A binder for this site on a bacterial DUF177 domain-containing protein faces mixed chemistry. Nonpolar side chains lie among acidic ones, on helices next to a strand with backbone groups available for hydrogen bonding. Covering the greasy surface also takes water away from polar groups, which then need new partners.

Target sequence: MILNIEEIPISGLDIKQTLDQDWLKDTLRDIRETGECRFSAPISFDLRVTKSSRNVFVHGNIATNLVMKCSRCLKDFDYPILIHNFKYTFCPAEDKRVVDDLELSGEDLEFSFYLGEEINIAQVILEQVTLAVPFKPLCHDLCRGLCYQCGTDLNKERCECSKENKFNIRFSKLRDLKVESIK

Starting minibinder, 90 residues: SPKYKKVAEMEKRKDNEEDGSSVSVTVEVWLREDTEGENAIFMLLFRERHTDGDGNEVYFPSGYPYQGTVEEAKLKAFRLLNLRFEAATN

The two are predicted to dock like this:
């Protein structure tokens, strides 16, 4: 979805729309290159767009759902993405000074520059969703994962491999290996 | 004031050998120095560069804050780099 900046009303613009799954399949190949997720719902968004001079401000909410593969047990699970009150700014490219003298004030400020009179809102929405994709997805916090030796789903059943590892301290320590506290 | 240090940089680039033009996107991962560990604060700074056959350049910067580990920040930077590059070359 592309907006013409001159057509944004002085009073602002409210946008409540969706990006459907067919468009998402063609556009989001790069997220799928991590190999472990797909969209199971359209991306819905509710945005307020305002402008001041040639700066365009976008505030709003984004919601979608992913099907992701758990990092421990490899099962598919639903992962809702809910982004509340995100803020994004489009600045004219002629204002390059911002980049060279960028002040990182400690506020969560997201921005990009545009050339001409058009801004791509759909691109911003895709980027917000991409930022929200978890690094190590878990189906739940207490997921036990798969047995290293036999591949049994330890959330559903126990295997005999842990009993054998009790009698072999080397294997037991490898299975119970914890990252030492390093800050 | 220098509150950030760069901890990574990545680039994707496409050259047109016919006219000498190019498009590139770079991302720099900047860590806020007074933060560390699983809740460190980063700024992901993107520069989209277009160069014509005569060497003239135009820049399109963007910035994205992130909080997490350094490995998470680098992965997010890589994912966004791919999205920005696809948009810049299509």
């Amino acid at each position: 979805m592309i907006l013409n900046i001159e057509e944004i009303p002085i009073s602002g613009l409210d946008i409540k729309q969706t990006l459907d799954q067919d468009w998402l399949k063609d556009t989001l190949r790069d997220i799928r290159e991590t190999g472990e997720c797909r969209f199971s719902a359209p991306i819905s968004f509710d945005l307020r767009v305002t402008k001041s001079s040639r700066n365009v401000f976008v505030h709003g909410n984004i919601a979608t759902n992913l099907v992701m593969k758990c990092s421990r047990c490899l099962k598919d699970f639903d992962y809702p993405i809910l982004i509340h009150n995100f803020k994004y700014t489009f600045c004219p490219a002629e204002d390059k000074r911002v980049v060279d003298d960028l002040e990182l004030s400690g506020e969560d400020l997201e921005f990009s520059f545009y050339l001409g009179e058009e801004i791509n809102i759909a691109q911003v929405i895709l980027e917000q969703v991409t930022l929200a994709v978890p690094f190590k997805p878990l189906c739940h916090d207490l997921c036990r994962g798969l047995c290293y030796q036999c591949g049994t789903d330890l959330n559903k059943e126990r295997c005999e491999c842990s009993k054998e590892n009790k009698f072999n301290i080397r294997f037991s320590k490898l299975r119970d290996l914890k990252v030492e506290s390093i800050k | 004031s220098p509150k950030y240090k760069k901890v990574a940089e990545m680039e994707k680039r496409k050259d047109n050998e016919e006219d000498g033009s190019s498009v590139s996107v770079t991302v720099e991962v900047w860590l806020r120095e007074d933060t560390e560990g699983e809740n460190a604060i980063f700024m992901l700074l993107f520069r989209e560069r277009h160069t014509d056959g005569d060497g003239n350049e135009v820049y399109f910067p963007s910035g994205y804050p992130y909080q997490g580990t350094v490995e998470e920040a680098k992965l997010k930077a890589f994912r966004l780099l791919n999205l920005r590059f696809e948009a810049a070359t299509n």

The binder's fourth strand pairs with the target's backbone at F111 and F113, while its helix lies against target E127, T130, L131 and F135. All structures and outcomes here are computed predictions, untested by experiment. Each design is compared with the reference, the best design so far, beginning with the starting sequence.

## Design 1: position 83

The first swap is L to Y at position 83, where the binder's helix rests on target E127 and T130. The design is expected to be a much weaker binder, and the reference stands. No reliable bound arrangement is predicted, so there are no new contacts to read. The aromatic ring may be too bulky for the space leucine occupies.

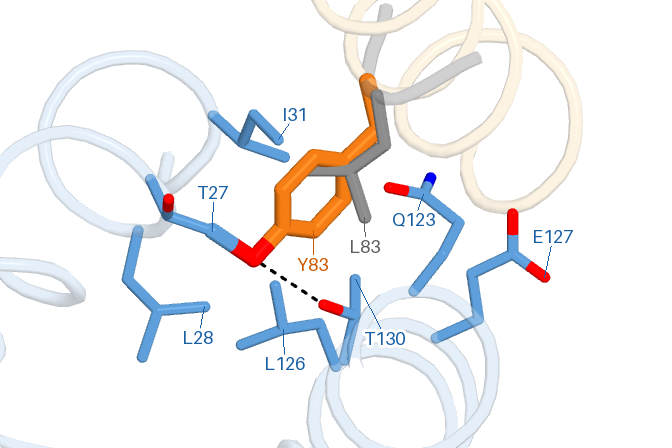
L to Y at position 83 near target T27, L126, E127 and T130, with the old side chain gray, the new one orange and target residues blue. Throughout, dashed lines are the polar contacts of just the one model drawn; only those that persist from model to model count as bonds in the text.

## Design 2: position 63

Binder G63, in the fourth strand, shares a backbone hydrogen bond with target F111. Swapping G to Q at position 63 leaves the score about level and is not kept. Glutamine preserves that bond, leans on F111 and hydrogen-bonds to the backbone of target L109, while binder P61 loses contact with target V99. These changes may offset each other.

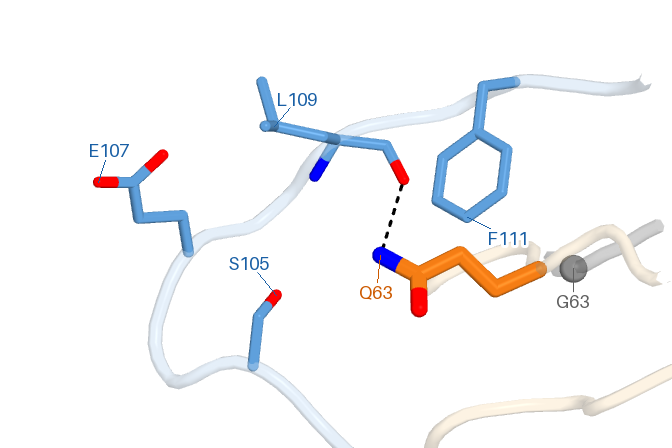
G to Q at position 63, with target S105, E107, L109 and F111.

## Design 3: position 84

The swap R to Y at position 84 replaces a helix residue that forms a salt bridge with target E127. By the score the result is far inferior, and arginine stays. The complex cannot be modelled with confidence. A likely cause is that neutral tyrosine cannot balance the glutamate's charge.

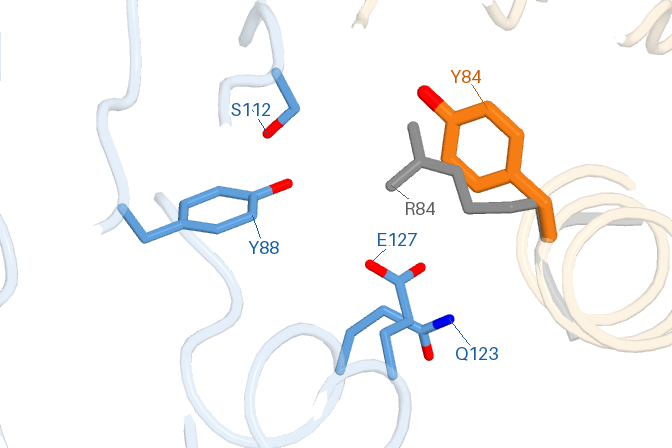
R to Y at position 84, overlaid on the reference pose beside target Y88, Q123 and E127.

## Design 4: position 80

On the binder's helix, L80 sits against target E127, T130 and L131. With L to F at position 80, the design is expected to bind far more weakly and is dropped. Its placement on the target is uncertain. Since both side chains are hydrophobic, the trouble probably lies in the ring's size or shape.

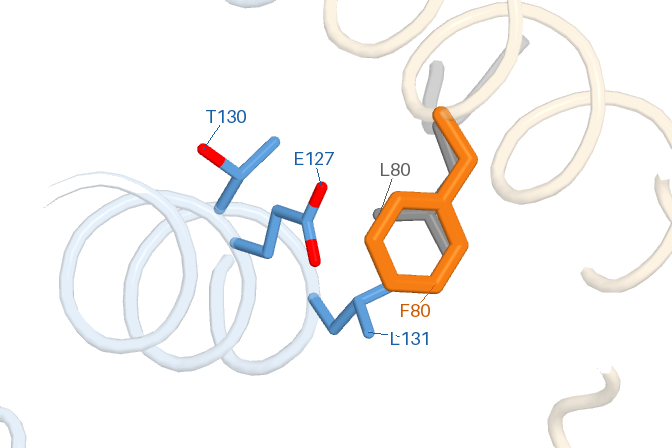
L to F at position 80, with target E127, T130 and L131.

## Design 5: position 46

Next comes F to I at position 46, in the binder's third strand, where phenylalanine has no consistent contact with the target. This design is expected to be a much stronger binder and becomes the reference.

Isoleucine only grazes target E127. Elsewhere, binder S62 gains a hydrogen bond to target S112, and binder L80 loses contact with target T130. These small changes hardly explain so large a gain. Perhaps the smaller, β-branched residue, a type well suited to strands, lets the binder's sheet and helix settle into a better fit.

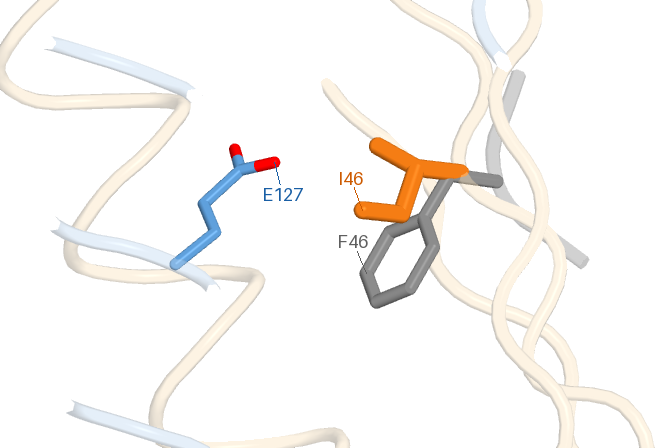
F to I at position 46, with target E127.

## Design 6: positions 57 and 87

This design combines E to K at position 57, in the fourth strand, with A to V at position 87, in the helix. The old residues just brush target K96 and Q123, respectively. Predicted binding is about the same, and neither swap is retained.

Both positions remain marginal, with valine also skimming target T27. Binder K12 gains a salt bridge to target D30, and binder R84 meets target Q123, without evident net benefit. The separate effects of the swaps are unknown.

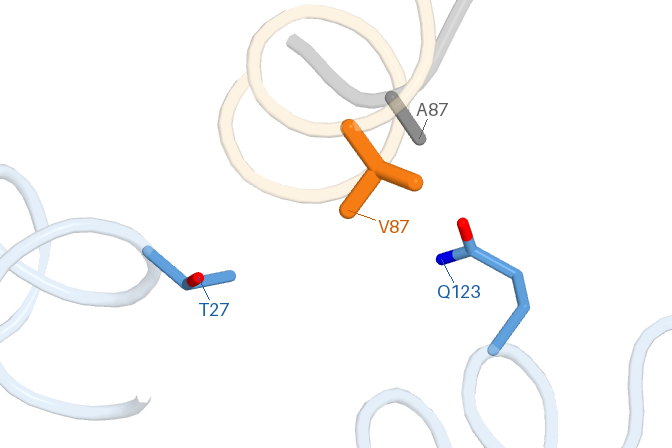
A to V at position 87, with target T27 and Q123.

## Design 7: position 64

The swap is Y to R at position 64, in the fourth strand. Tyrosine lies against target Y88, E110, E127 and L131 and hydrogen-bonds to E127. The design is comparable by the score, so the reference holds.

Arginine still touches target Y88, E110 and L131, forms salt bridges with E110 and E127, and hydrogen-bonds to Q128 and the V124 backbone. The cost of stripping water from these charges may cancel what the new pairings provide.

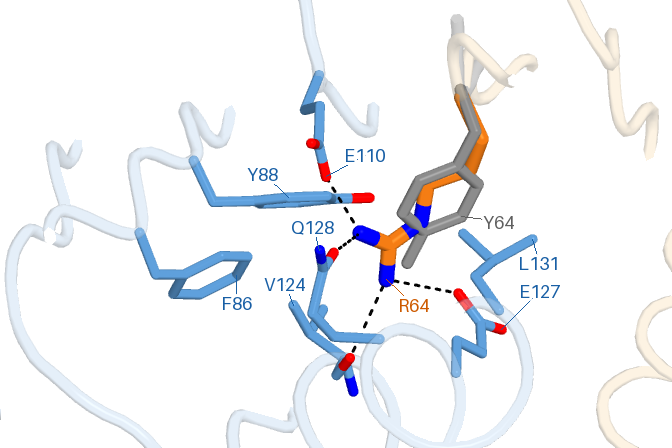
Y to R at position 64 among target Y88, E110, V124, E127, Q128 and L131.

## Design 8: position 84

Here R to E at position 84 reverses the charge of the helix residue paired with target E127. A much weaker binder is expected, and the swap is discarded. No dependable picture of the complex emerges. Plausibly, an attraction has become a repulsion between neighbouring carboxylates.

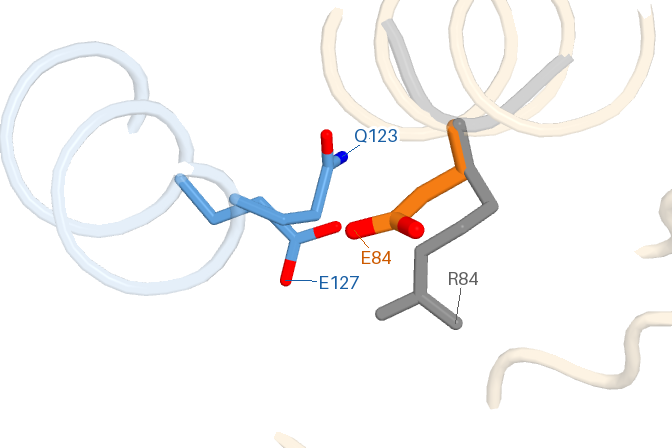
R to E at position 84, overlaid on the reference pose with target Q123 and E127.

## Design 9: position 60

In the reference, F60 on the binder's fourth strand rests against target L115. Swapping F to L at position 60 is superior by the score, giving a new reference. Leucine contacts target Y114 instead, and binder L83 gains contact with target T130. A smaller, more flexible hydrophobic side chain may sit more comfortably beside the paired strands.

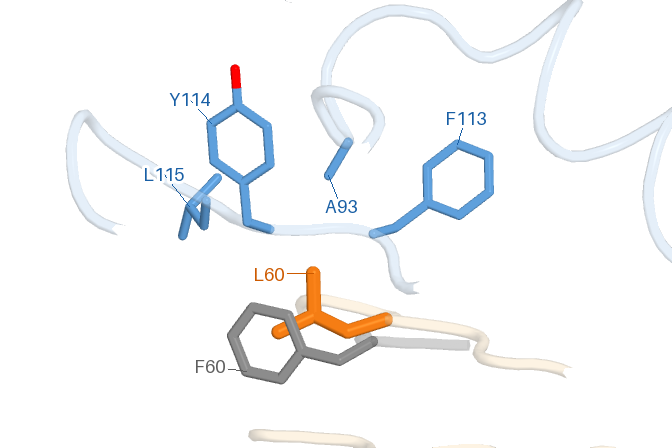
F to L at position 60, with target F113, Y114 and L115.

## Design 10: position 83

The swap is L to N at position 83. This helix leucine now touches target T27, L126, E127 and T130, and its backbone hydrogen-bonds to target Q123. The design is expected to be a weaker binder, so leucine remains.

Asparagine hydrogen-bonds to Q123 but gives up the packing, and binder E86 comes near the like charge of target D26. Taken with the tyrosine result, this suggests a need for nonpolar surface of moderate size.

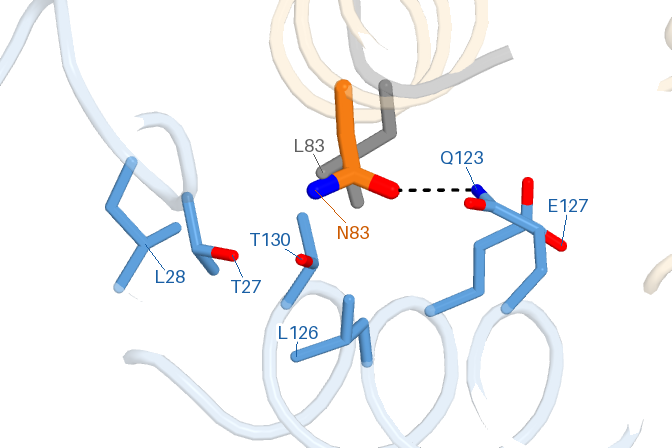
L to N at position 83, with target T27, Q123, L126, E127 and T130.

## Design 11: position 79

Binder R79 extends from the helix to lie on target I31 and T130. After R to E at position 79, the score is little changed, and the reference is kept. Glutamate maintains those contacts and forms a salt bridge with target R32. However, binder K76 now sits near that same positive residue and loses its hydrogen bond to the backbone of target L131, which may cancel the benefit.

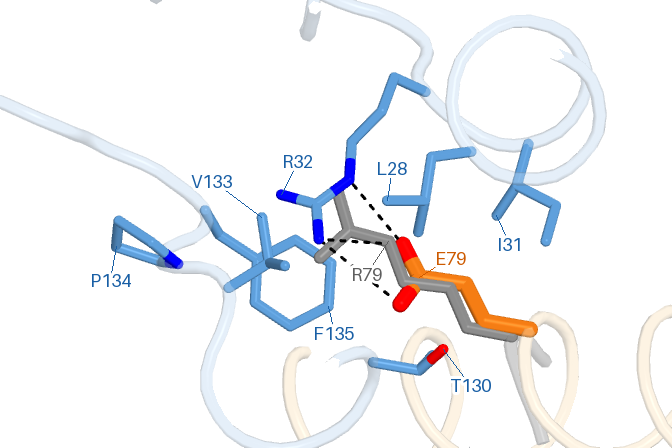
R to E at position 79, with target I31, R32 and T130.

## Design 12: position 80

The swap L to E at position 80 changes a helix residue lying against target E127 and L131. The design is far inferior by the score and is set aside. Its binding geometry cannot be predicted reliably. Glutamate would probably bury a negative charge beside E127 while removing hydrophobic cover from L131.

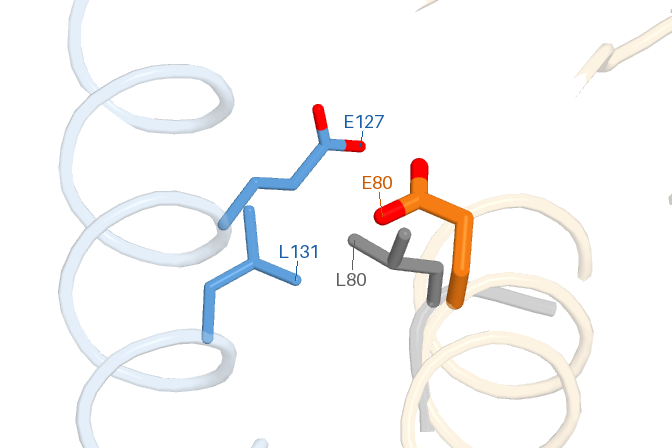
L to E at position 80, overlaid on the reference pose with target E127 and L131.

## Design 13: position 84

With R to K at position 84, a different cation replaces the helix arginine that pairs with target E127. This is expected to be a weaker binder and is not carried forward.

Lysine touches E127 and keeps the salt bridge. Binder R79 gains hydrogen bonds to the target backbone at T130 and V133, but binder S62 loses its bond to target S112, and binder L83 parts from target T27. The penalty is milder than with tyrosine or glutamate, suggesting that positive charge matters and that arginine's reach or broad guanidinium group adds something further.

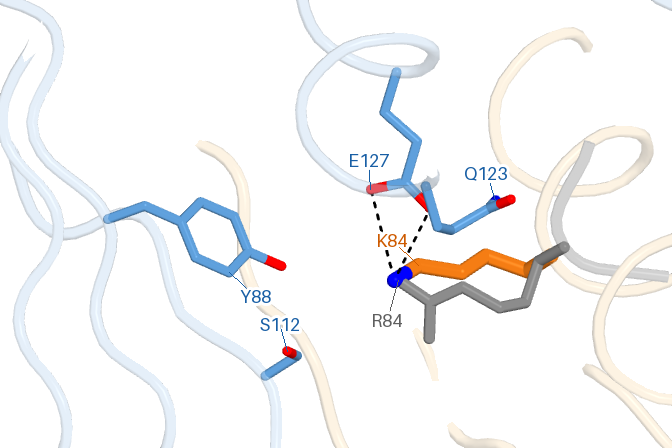
R to K at position 84, with target Y88, S112, Q123 and E127.

## Design 14: position 31

The swap L to K at position 31 falls in the binder's second strand, where leucine makes no lasting target contact. Expected binding is essentially unchanged, and the reference stays. Lysine makes no lasting contact either, which probably explains the indifference.

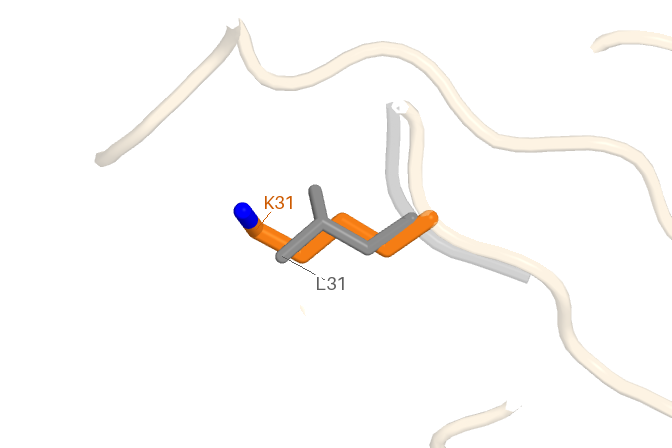
L to K at position 31, with no target residue near enough to be shown.

## Design 15: positions 62 and 72

This design pairs S to N at position 62, in the fourth strand, with E to Y at position 72, in the helix. Serine touches and hydrogen-bonds to target S112, and glutamate lies on target F135. By the score the pair is far inferior, and both swaps are dropped.

Asparagine contacts target F111 and S112 but hydrogen-bonds to target Y88 instead, while tyrosine stays on F135. Binder Y64 and K76 gain contacts with target Q128 and F135, respectively, whereas binder L60 and P65 lose theirs with target Y114 and D108. A disturbed fit along the strand is plausible, but neither swap can be blamed alone.

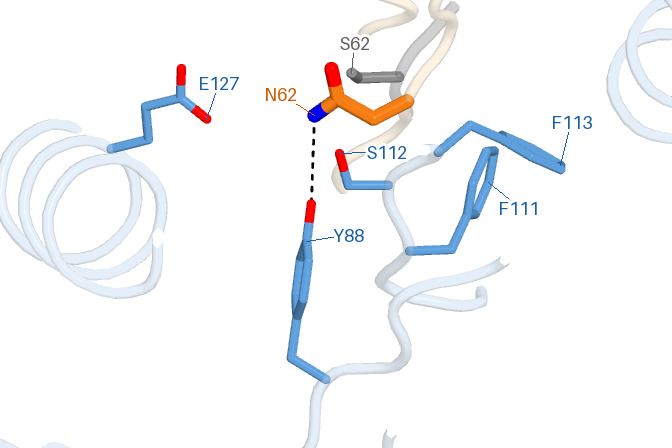
S to N at position 62, with target Y88, F111 and S112.

## Design 16: positions 59 and 79

The swaps are Y to E at position 59, in the fourth strand, and R to Q at position 79, in the helix. Tyrosine touches target V99 and hydrogen-bonds to target E103, while arginine lies on target I31 and T130. The design is expected to be a stronger binder and becomes the reference.

Glutamate trades the tyrosine's contacts for a salt bridge with target K96, and glutamine keeps only T130. Binder K76 gains contact with target F135 but loses its bond to the backbone of target L131. The new charge pair may help, though the contributions of the swaps cannot be separated.

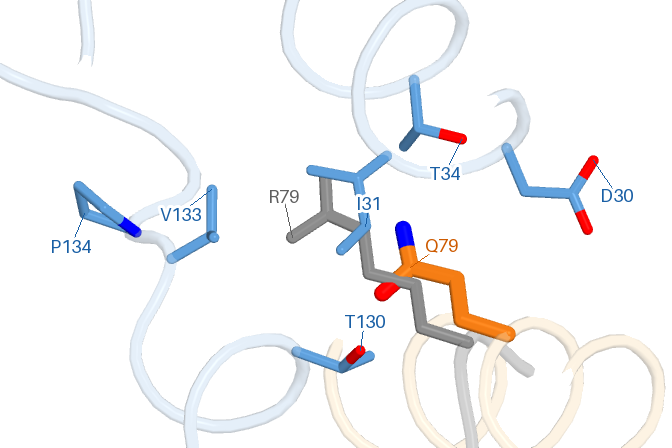
R to Q at position 79, with target D30, I31, T34 and T130.

## What the predictions favor

The best design overall is design 16, far superior to the start by the score. It carries F to I at position 46, Y to E at position 59, F to L at position 60 and R to Q at position 79, and its interface is predicted with confidence.

Final sequence: SPKYKKVAEMEKRKDNEEDGSSVSVTVEVWLREDTEGENAIFMLLIRERHTDGDGNEVELPSGYPYQGTVEEAKLKAFQLLNLRFEAATN

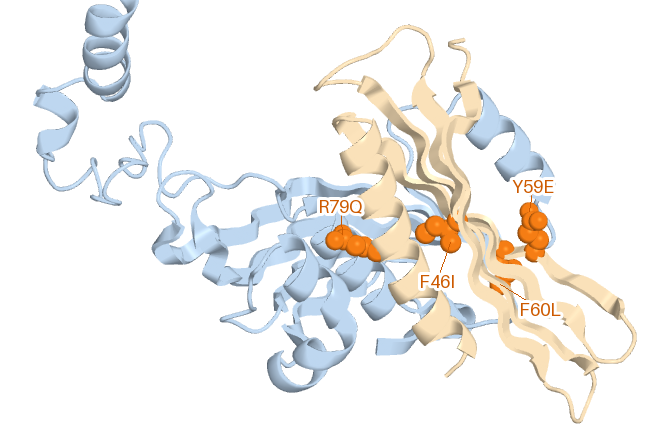
The whole final complex, with the target pale blue, the binder pale orange and side chains that differ from the start as orange spheres.

On the binder's helix, the predictions favor leucines at 80 and 83 against the target surface around L126, E127 and L131, with arginine at 84 to pair with E127. Along the fourth strand, they favor backbone pairing from binder P61 and G63 to target F113 and F111, leucine over phenylalanine at 60, and tyrosine or arginine at 64. Just off the interface, isoleucine is strongly preferred to phenylalanine at 46. Binder E59 and Q79 are favored as a pair, while the swaps tried at 31, 63, and 57 with 87 make little difference.

The predictions argue against aromatic or polar replacements for the leucines at 80 and 83, against combining asparagine at 62 with tyrosine at 72, and against giving up arginine at 84, even for lysine.